# Substitutions in a minibinder against ribosomal protein bS6

The target was small ribosomal subunit protein bS6 from the Patescibacteria group.

Target sequence: MRKYRLILVLKSDIKKEEKQKLLDDVKKWAGKISEEKVEEIGEKKFAYTIKHEKKGDYVMIRFSSERVEGDLEKRILMQNSVLRHLLIRD

Starting binder sequence: EEYLAFEFQEALEIIVAMGDDDESDLEEAVEMAGALINMYEEEYGDDEEVEEALELAKSQKEEFKERLEALKKR

A model of the two together, with the target as the first chain:
Amino acid sequence: MRKYRLILVLKSDIKKEEKQKLLDDVKKWAGKISEEKVEEIGEKKFAYTIKHEKKGDYVMIRFSSERVEGDLEKRILMQNSVLRHLLIRD
Amino acid sequence: EEYLAFEFQEALEIIVAMGDDDESDLEEAVEMAGALINMYEEEYGDDEEVEEALELAKSQKEEFKERLEALKKR
């Protein structure tokens, strides 16, 4: 019932296979979702350094869910390839 | 563990880095800034710690909107 935007800021040197697996995992970790769309935004330079990185690969996942799994963000925080994430409820 | 203003400012910086001179990215940044502001106003609107961060976010959203309009005129 609610629409979400999940921004993932990834290390810019992430391997293609690792990135795909991460995106697949994130969709699974979110639980029962629908109408999911992955938007590749691309590399962006940071105003400040994050985890010794000056840039990151931005990916947005739009999806609908009645209730996002409570462990989603914790699981994302455990991923070394993710510099930052932002979950916004529209 | 969680400093409310610090978490809000980090979220805003994610959005700021996204909003370069690409019209599509700027449109997304404006929408995300609006959603972030609404989320924090609903949850923490009376919190003094958040109030200053909210004003900064609203100012940044307006800056993105001005840049977006300028791009559309070119």
């Amino acid at each position: 019932m609610r629409k979400y935007r999940l921004i993932l800021v990834l290390k810019s040197d992430i391997k293609k296979e690792e990135k795909q697996k991460l995106l697949d995992d994130v969709k699974k970790w979110a639980g029962k979702i629908s109408e999911e769309k992955v938007e590749e935004i691309g590399e962006k330079k940071f105003a400040y350094t994050i985890k010794h990185e000056k840039k990151g690969d931005y990916v947005m996942i739009r999806f609908s869910s009645e209730r996002v799994e409570g462990d989603l963000e914790k699981r994302i925080l455990m991923q070394n390839s993710v510099l930052r994430h932002l979950l916004i409820r529209d | 563990e969680e400093y409310l203003a610090f978490e809000f400012q980090e979220a805003l910086e994610i959005i700021v880095a996204m909003g370069d001179d690409d019209e599509s990215d700027l449109e997304e940044a404006v929408e995300m800034a609006g959603a972030l502001i609404n989320m924090y106003e609903e949850e923490y609107g009376d919190d003094e710690e958040v109030e200053e961060a909210l004003e900064l976010a609203k100012s940044q959203k307006e800056e993105f909107k001005e840049r977006l309009e300028a791009l559309k005129k070119r």

All structures and binding outcomes described here were computed rather than measured.

## Trial 1: Glu2Leu and Glu43Asp

Following Glu2Leu and Glu43Asp, the complex showed severely impaired predicted binding. Neither binder Glu2, in a loop, nor binder Glu43, on helix 2, had touched the target consistently, yet the variant could not be placed on it reliably. The contacts did not explain the loss, and the starting design remained the running best.

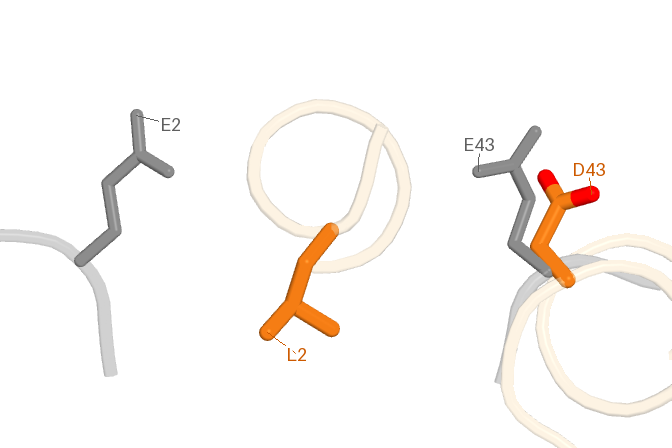
Glu43Asp and Glu2Leu overlaid on the earlier pose, with old side chains gray and new ones orange; target residues, blue in close-ups, are too distant to appear here. These views use one predicted model apiece and draw its polar contacts as dashes; only those that persist from model to model count as bonds in the text.

## Trial 2: Gly34Gln

With Gly34Gln introduced, predicted affinity fell sharply. Binder Gly34, on helix 2, had made no stable target contact, and the glutamine variant had no dependable binding orientation. A side chain here may have crowded the binder's own helices, although the contacts offered no explanation. Glycine was retained.

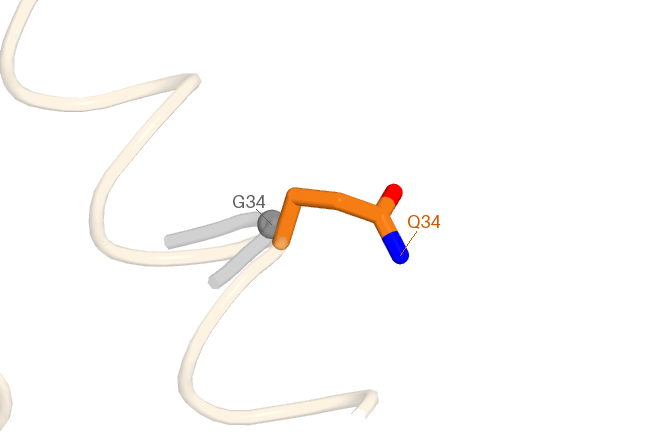
Gly34Gln overlaid on the earlier pose, with no target residue near enough to draw.

## Trial 3: Asp20Gln, Glu28Ile and Met32Ser

Asp20Gln, Glu28Ile and Met32Ser together strengthened predicted binding and became part of the running best. On helix 2, binder Glu28 had formed salt bridges with target Arg5 and Arg62, but lay near the like charge of target Glu39. Isoleucine removed that conflict and rested against target Ile41 and Met60, a hydrophobic patch that plausibly suited it better.

Binder Met32 had leaned on target Arg5, Ile7 and Ile88, whereas serine hydrogen-bonded to Arg5. In the binder's loop, Gln20 exchanged the aspartate's salt bridge with target Lys44 for a hydrogen bond to the backbone of target Lys45. Binder Met18 also gained contact with target Ile7 and Met60, and binder Glu31 paired with target Arg62. No single substitution could be credited.

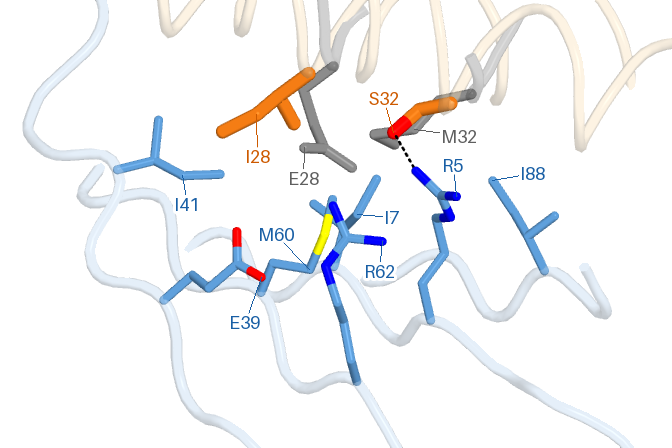
Glu28Ile and Met32Ser beside target Arg5, Ile7, Glu39, Ile41, Met60 and Arg62.

## Trial 4: Ile15Phe, Ser32Trp and Glu43Tyr

Ile15Phe, Ser32Trp and Glu43Tyr were evaluated for their effect on binding, and the prediction was strongly unfavorable. In the running best, binder Ile15 lay against target Leu86, binder Ser32 hydrogen-bonded to target Arg5, and binder Glu43 now formed a salt bridge with target Arg89. The variant yielded no trustworthy complex and was dropped. The aromatic rings may have been too bulky, and tyrosine also removed the charge facing target Arg89.

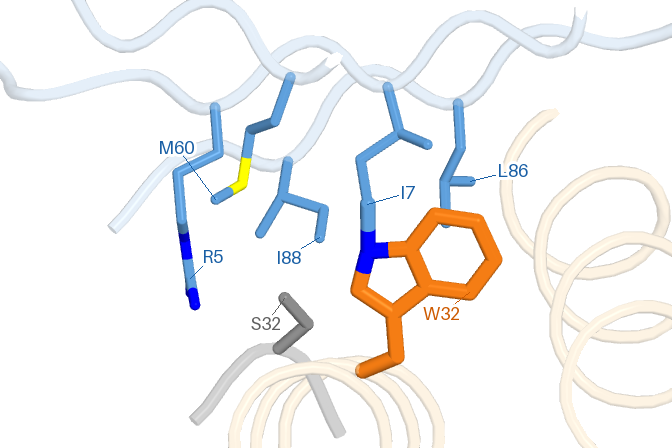
Ser32Trp with target Arg5, Ile7, Met60, Leu86 and Ile88.

## Trial 5: Ala17Trp and Ser32Ile

For this binder, Ala17Trp and Ser32Ile greatly hindered predicted binding. Binder Ala17, on helix 1, had only grazed target Lys44, Lys45 and Tyr58, but there may have been too little room for tryptophan. Isoleucine could not reproduce the serine's hydrogen bond to target Arg5. The variant's placement was too uncertain to check either explanation, and neither substitution was kept.

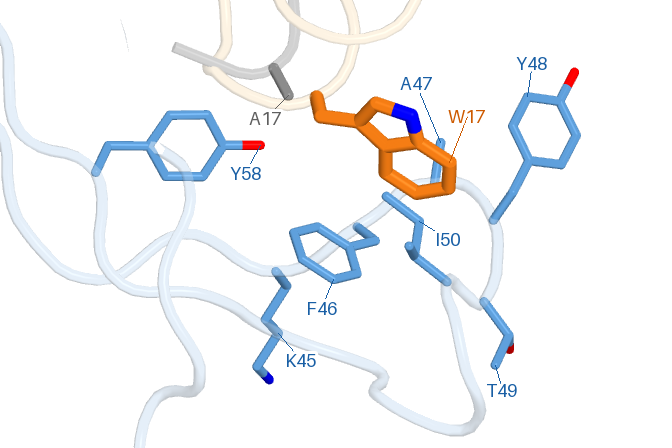
Ala17Trp with target Lys45, Phe46, Tyr48 and Tyr58.

## Trial 6: Gln20Ile and Ser32Gln

Following Gln20Ile and Ser32Gln, modelled binding was heavily impaired, so the running best stood. Isoleucine lacked the amide with which binder Gln20 reached the backbone of target Lys45. Glutamine kept binder position 32 polar, but its length may have spoiled the geometry toward target Arg5. No reliable arrangement emerged to show what replaced those hydrogen bonds.

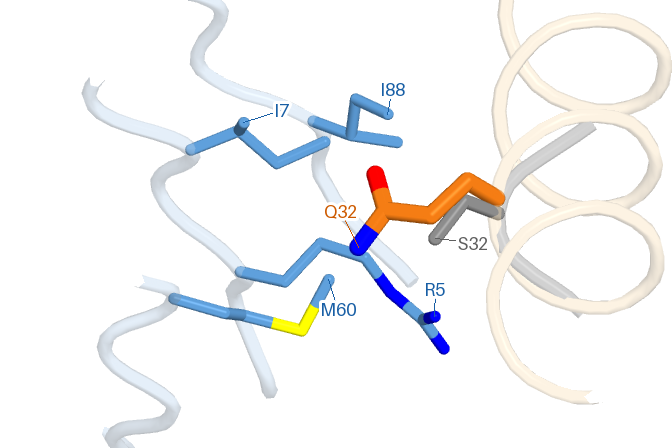
Ser32Gln overlaid on the earlier pose near target Arg5, Ile7, Met60 and Ile88.

## Trial 7: Met18Phe, Leu36Tyr and Met39Ile

With Met18Phe, Leu36Tyr and Met39Ile introduced, computed affinity fell steeply, and the set was discarded. Binder Met18, on helix 1, had nestled among target Ile7, Ile41, Tyr58 and Met60. On helix 2, binder Leu36 and Met39 had covered target Ile88, with the methionine also reaching target Arg89. The variant had no well-defined place on the target. Rigid rings and a branched isoleucine perhaps followed the target's strands less well than the original side chains.

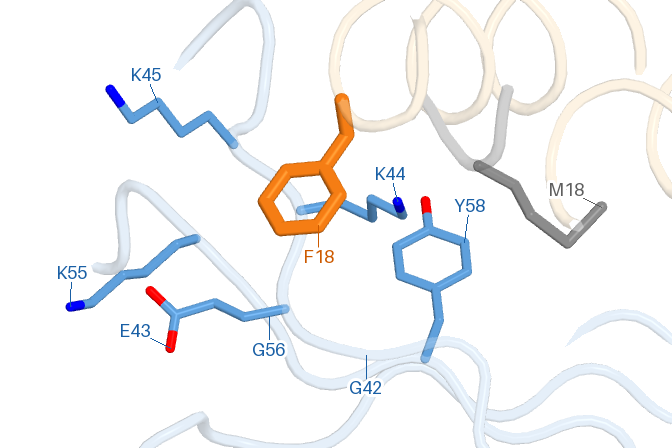
Met18Phe overlaid on the earlier pose near target Lys44, Lys45 and Tyr58.

## Trial 8: Ala17Thr, Glu43Asp and Ser59Gln

Ala17Thr, Glu43Asp and Ser59Gln strengthened modelled binding and were carried forward. Binder Thr17 settled against target Tyr58, which alanine had only brushed, suggesting that a modest increase in size filled a gap. Binder Asp43 preserved the salt bridge with target Arg89, while binder position 59, on helix 3, had no lasting target contact in either form. Packing was also gained between binder Ile14 and target Leu86, and between binder Asp21 and target Lys44. The substitutions' separate contributions remained unresolved.

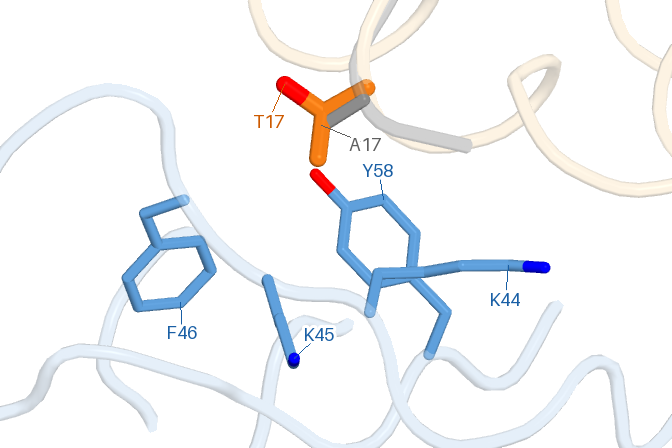
Ala17Thr with target Lys44, Lys45, Phe46 and Tyr58.

## Trial 9: Asp25Ser

Asp25Ser was evaluated alone, and its predicted effect on binding was favorable. This helix 2 position traded a salt bridge with target Lys44 for a hydrogen bond. That lysine also gained a salt bridge with binder Asp22 and a backbone hydrogen bond with binder Gln20, although packing was lost between binder Asp21 and the lysine, and between binder Ile14 and target Tyr58. A small, neutral hydroxyl may have let the binder's acidic loop gather more closely around the lysine. Ser25 entered the running best.

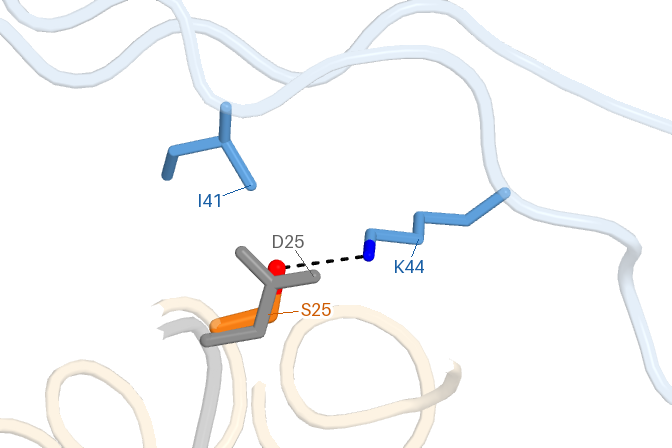
Asp25Ser beside target Ile41 and Lys44.

## Trial 10: Ser25Val

For this binder, Ser25Val hindered predicted binding, so serine stayed. Valine touched target Ile41 instead of hydrogen-bonding to target Lys44. Binder Met18 gained a backbone hydrogen bond to that lysine, but binder Ile14, Met18 and Ile28 lost their respective contacts with target Leu86, Met60 and Ile41. The new hydrophobic contact apparently came at the expense of the wider fit.

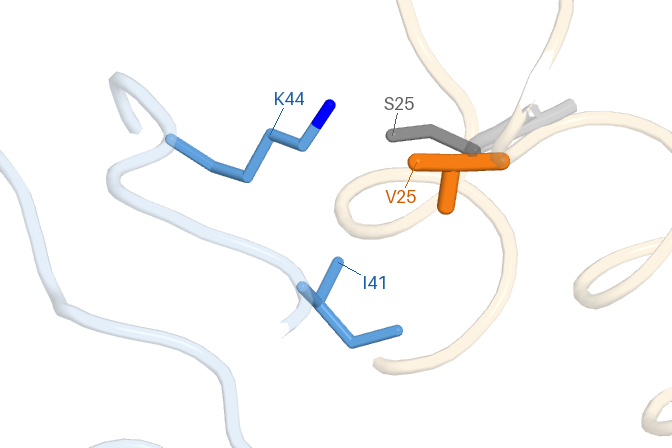
Ser25Val beside target Ile41 and Lys44.

## Trial 11: Glu10Ile and Glu48Pro

Following Glu10Ile and Glu48Pro, the complex showed improved predicted binding, and both were adopted. On helix 1, binder Glu10 had formed a salt bridge with target Arg84, which isoleucine only skimmed. Binder position 48, on helix 3, made no persistent target contact before or after. The contacts did not explain the gain, but the salt bridge appeared dispensable.

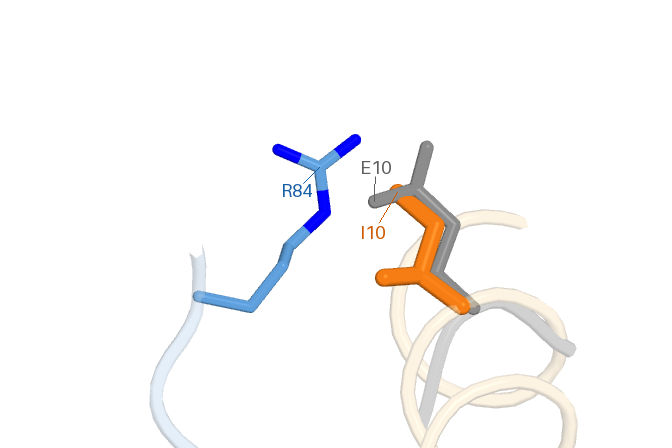
Glu10Ile next to target Arg84.

## Trial 12: Asp21Gly, Ser25Ala and Met39Gln

With Asp21Gly, Ser25Ala and Met39Gln introduced, expected affinity fell, and the running best was unchanged. Target Lys44 had been held by a salt bridge from binder Asp21 and a hydrogen bond from binder Ser25. Glycine and alanine scarcely reached it, and its bridge with binder Asp22 also disappeared.

Binder Gln39 stayed against target Arg89 and added a hydrogen bond to its backbone, but neither it nor binder Leu36 now covered target Ile88. Binder Met18 also parted from target Met60. These losses seemingly outweighed the gains, which included a salt bridge between binder Glu31 and target Arg5.

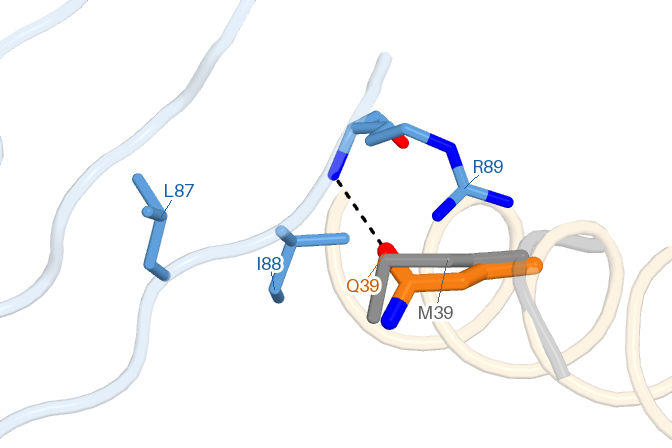
Met39Gln with target Leu87, Ile88 and Arg89.

## Trial 13: Ser25Tyr, Met39Tyr and Asp43Glu

Ser25Tyr, Met39Tyr and Asp43Glu greatly weakened predicted binding and were not retained. Binder Tyr25 lay against target Ile41 without the serine's bond to target Lys44, and binder Gln20 lost its hydrogen bonds to target Lys44 and Lys45. Binder Tyr39 and Glu43 gave up the earlier hold on target Ile88 and Arg89, while binder Met18 left target Met60. New contacts from binder Ile14 to target Ile7 and from binder Glu31 to target Arg5 apparently could not offset such widespread loosening.

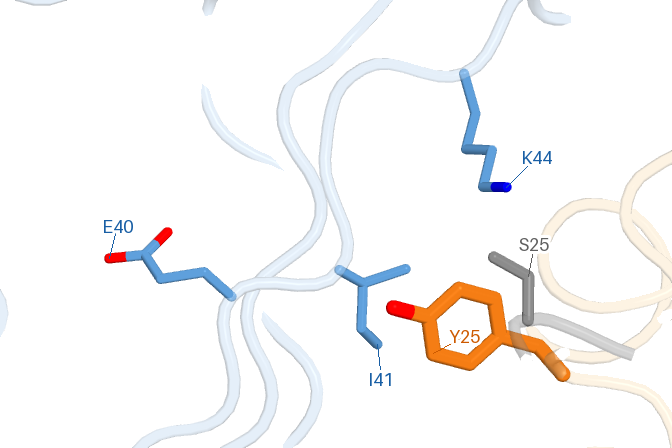
Ser25Tyr with target Glu40, Ile41 and Lys44.

## Trial 14: Ile15Asn, Thr17Trp and Met18Trp

Ile15Asn, Thr17Trp and Met18Trp were evaluated together, and the binding prediction was highly unfavorable. Binder Ile15 had contacted target Leu86, binder Thr17 had met target Tyr58, and binder Met18 had spanned target Ile7, Ile41, Tyr58 and Met60. The variant could not be positioned with confidence and was set aside. A polar amide and two large rings probably disrupted this mostly hydrophobic face of helix 1.

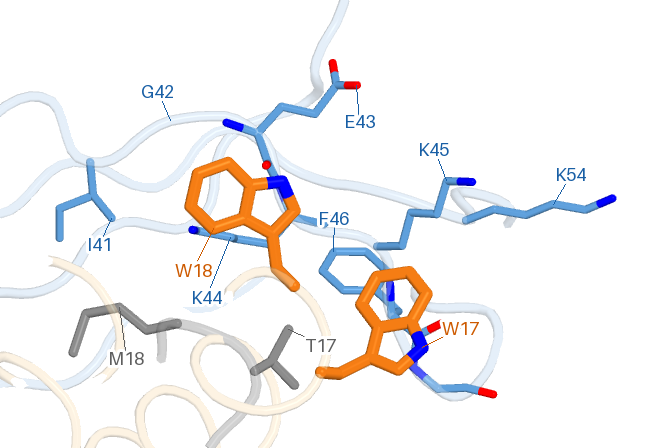
Met18Trp and Thr17Trp overlaid on the earlier pose near target Ile41, Lys44, Lys45 and Phe46.

## Trial 15: Glu52Gly and Lys61Leu

For this binder, Glu52Gly and Lys61Leu were predicted to be roughly binding-neutral. Neither helix 3 position engaged the target consistently, before or after, which agreed with the outcome. The running best kept its glutamate and lysine.

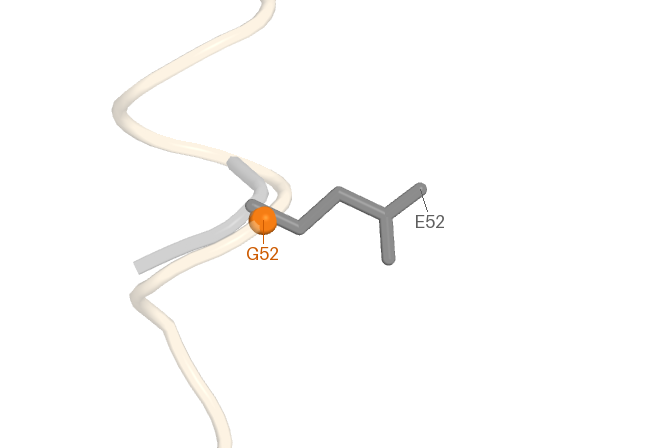
Glu52Gly, with no target residue near enough to draw.

## Trial 16: Leu36Ile

Following Leu36Ile, the complex showed essentially unchanged predicted binding. Binder Ile36 kept the leucine's contact with target Ile88 and also reached target Leu86. Either aliphatic shape seemed to suit this patch, and the added contact brought no clear benefit, so leucine remained.

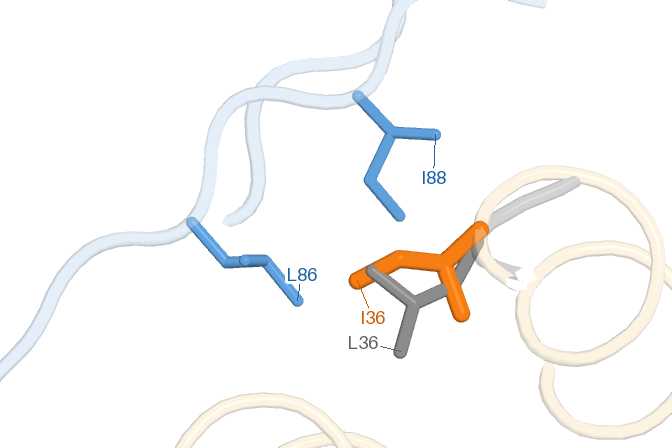
Leu36Ile beside target Leu86 and Ile88.

## Trial 17: Ile10Gln and Met39Tyr

With Ile10Gln and Met39Tyr introduced, predicted affinity fell, and neither was carried forward. Binder Gln10 replaced a glancing contact with target Arg84 by a hydrogen bond. Binder Tyr39 still touched target Arg89 but no longer target Ile88, and binder Met18 again separated from target Met60. The lost hydrophobic packing may have mattered more than the added polar bond.

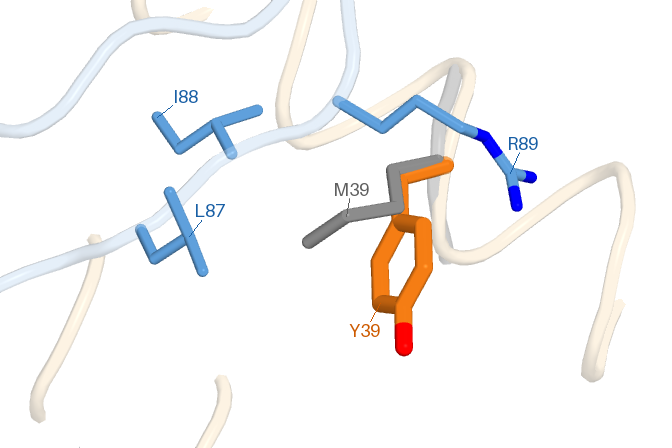
Met39Tyr with target Leu87, Ile88 and Arg89.

## Trial 18: Ala11Gly, Leu12Met and Lys73Asn

Ala11Gly, Leu12Met and Lys73Asn strengthened computed binding and joined the running best. On helix 1, binder Ala11 had rested on target Leu86. Glycine hardly reached that residue, while binder Leu36 gained contact with it. Binder positions 12, on helix 1, and 73, on helix 3, had no regular target contact in either design. Removing the methyl group may have let the helices settle differently, but no variant isolated that effect.

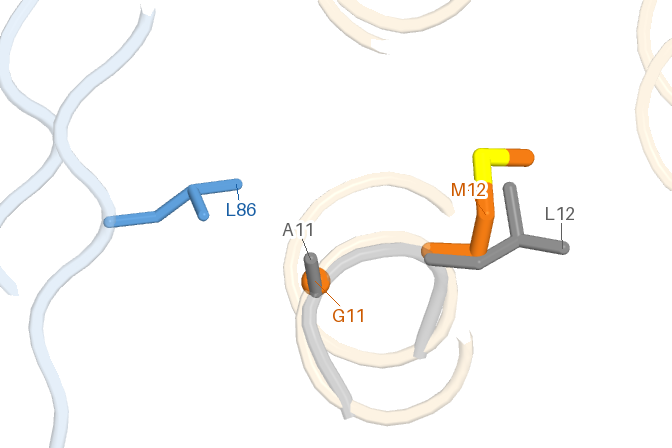
Ala11Gly and Leu12Met with target Leu86.

## The design with the retained substitutions

The overall best came from trial 18, with a confidently modelled interface and far better predicted binding than the start. It carried Glu10Ile, Ala11Gly, Leu12Met, Ala17Thr, Asp20Gln, Asp25Ser, Glu28Ile, Met32Ser, Glu43Asp, Glu48Pro, Ser59Gln and Lys73Asn.

Final binder sequence: EEYLAFEFQIGMEIIVTMGQDDESSLEIAVESAGALINMYEEDYGDDPEVEEALELAKQQKEEFKERLEALKNR

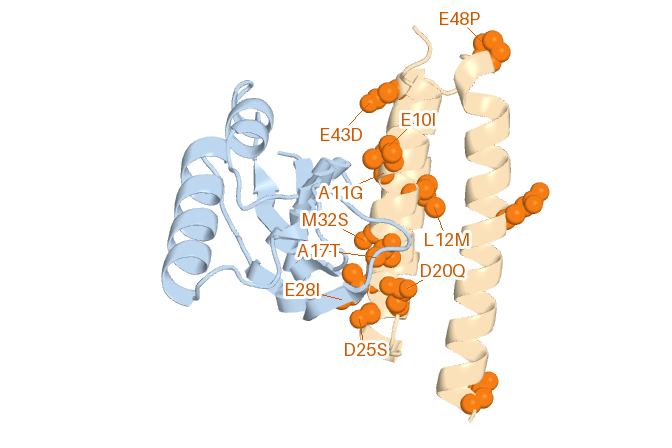
The whole final complex, with the target pale blue, the binder pale orange and side chains that differ from the start as orange spheres.

## What the predictions favored against bS6

The predictions favored aliphatic side chains from binder helices 1 and 2 laid across the target's strands. Binder Met18 covered target Ile7, Ile41, Tyr58 and Met60, supported by binder Ile28 on the same patch. The contact between binder Met18 and target Met60 vanished in every poorer variant that could still be placed. Binder Ile14, Ile15, Leu36 and Met39 covered target Leu86 and Ile88 between them. Compact binder Thr17 fitted against target Phe46 and Tyr58, and binder Glu13 met target Tyr48.

Polar partners were favored around this core. Target Lys44 was held by binder Gln20, Asp21, Asp22 and Ser25, with serine preferred to both aspartate and valine at position 25 in single substitutions. Binder Ser32 hydrogen-bonded to target Arg5, binder Glu31 paired with target Arg62, and binder Glu42 and Asp43 paired with target Arg89. Salt bridges were not always worth preserving, since improved designs gave them up at binder positions 10, 20, 25 and 28.

The predictions argued against glutamine in place of binder Gly34 and hydrophobic replacements for binder Ser25. They also disfavored aromatic residues at binder positions 15, 17, 18, 36 and 39, and tryptophan, isoleucine or glutamine at position 32, although that evidence came only from combined substitutions.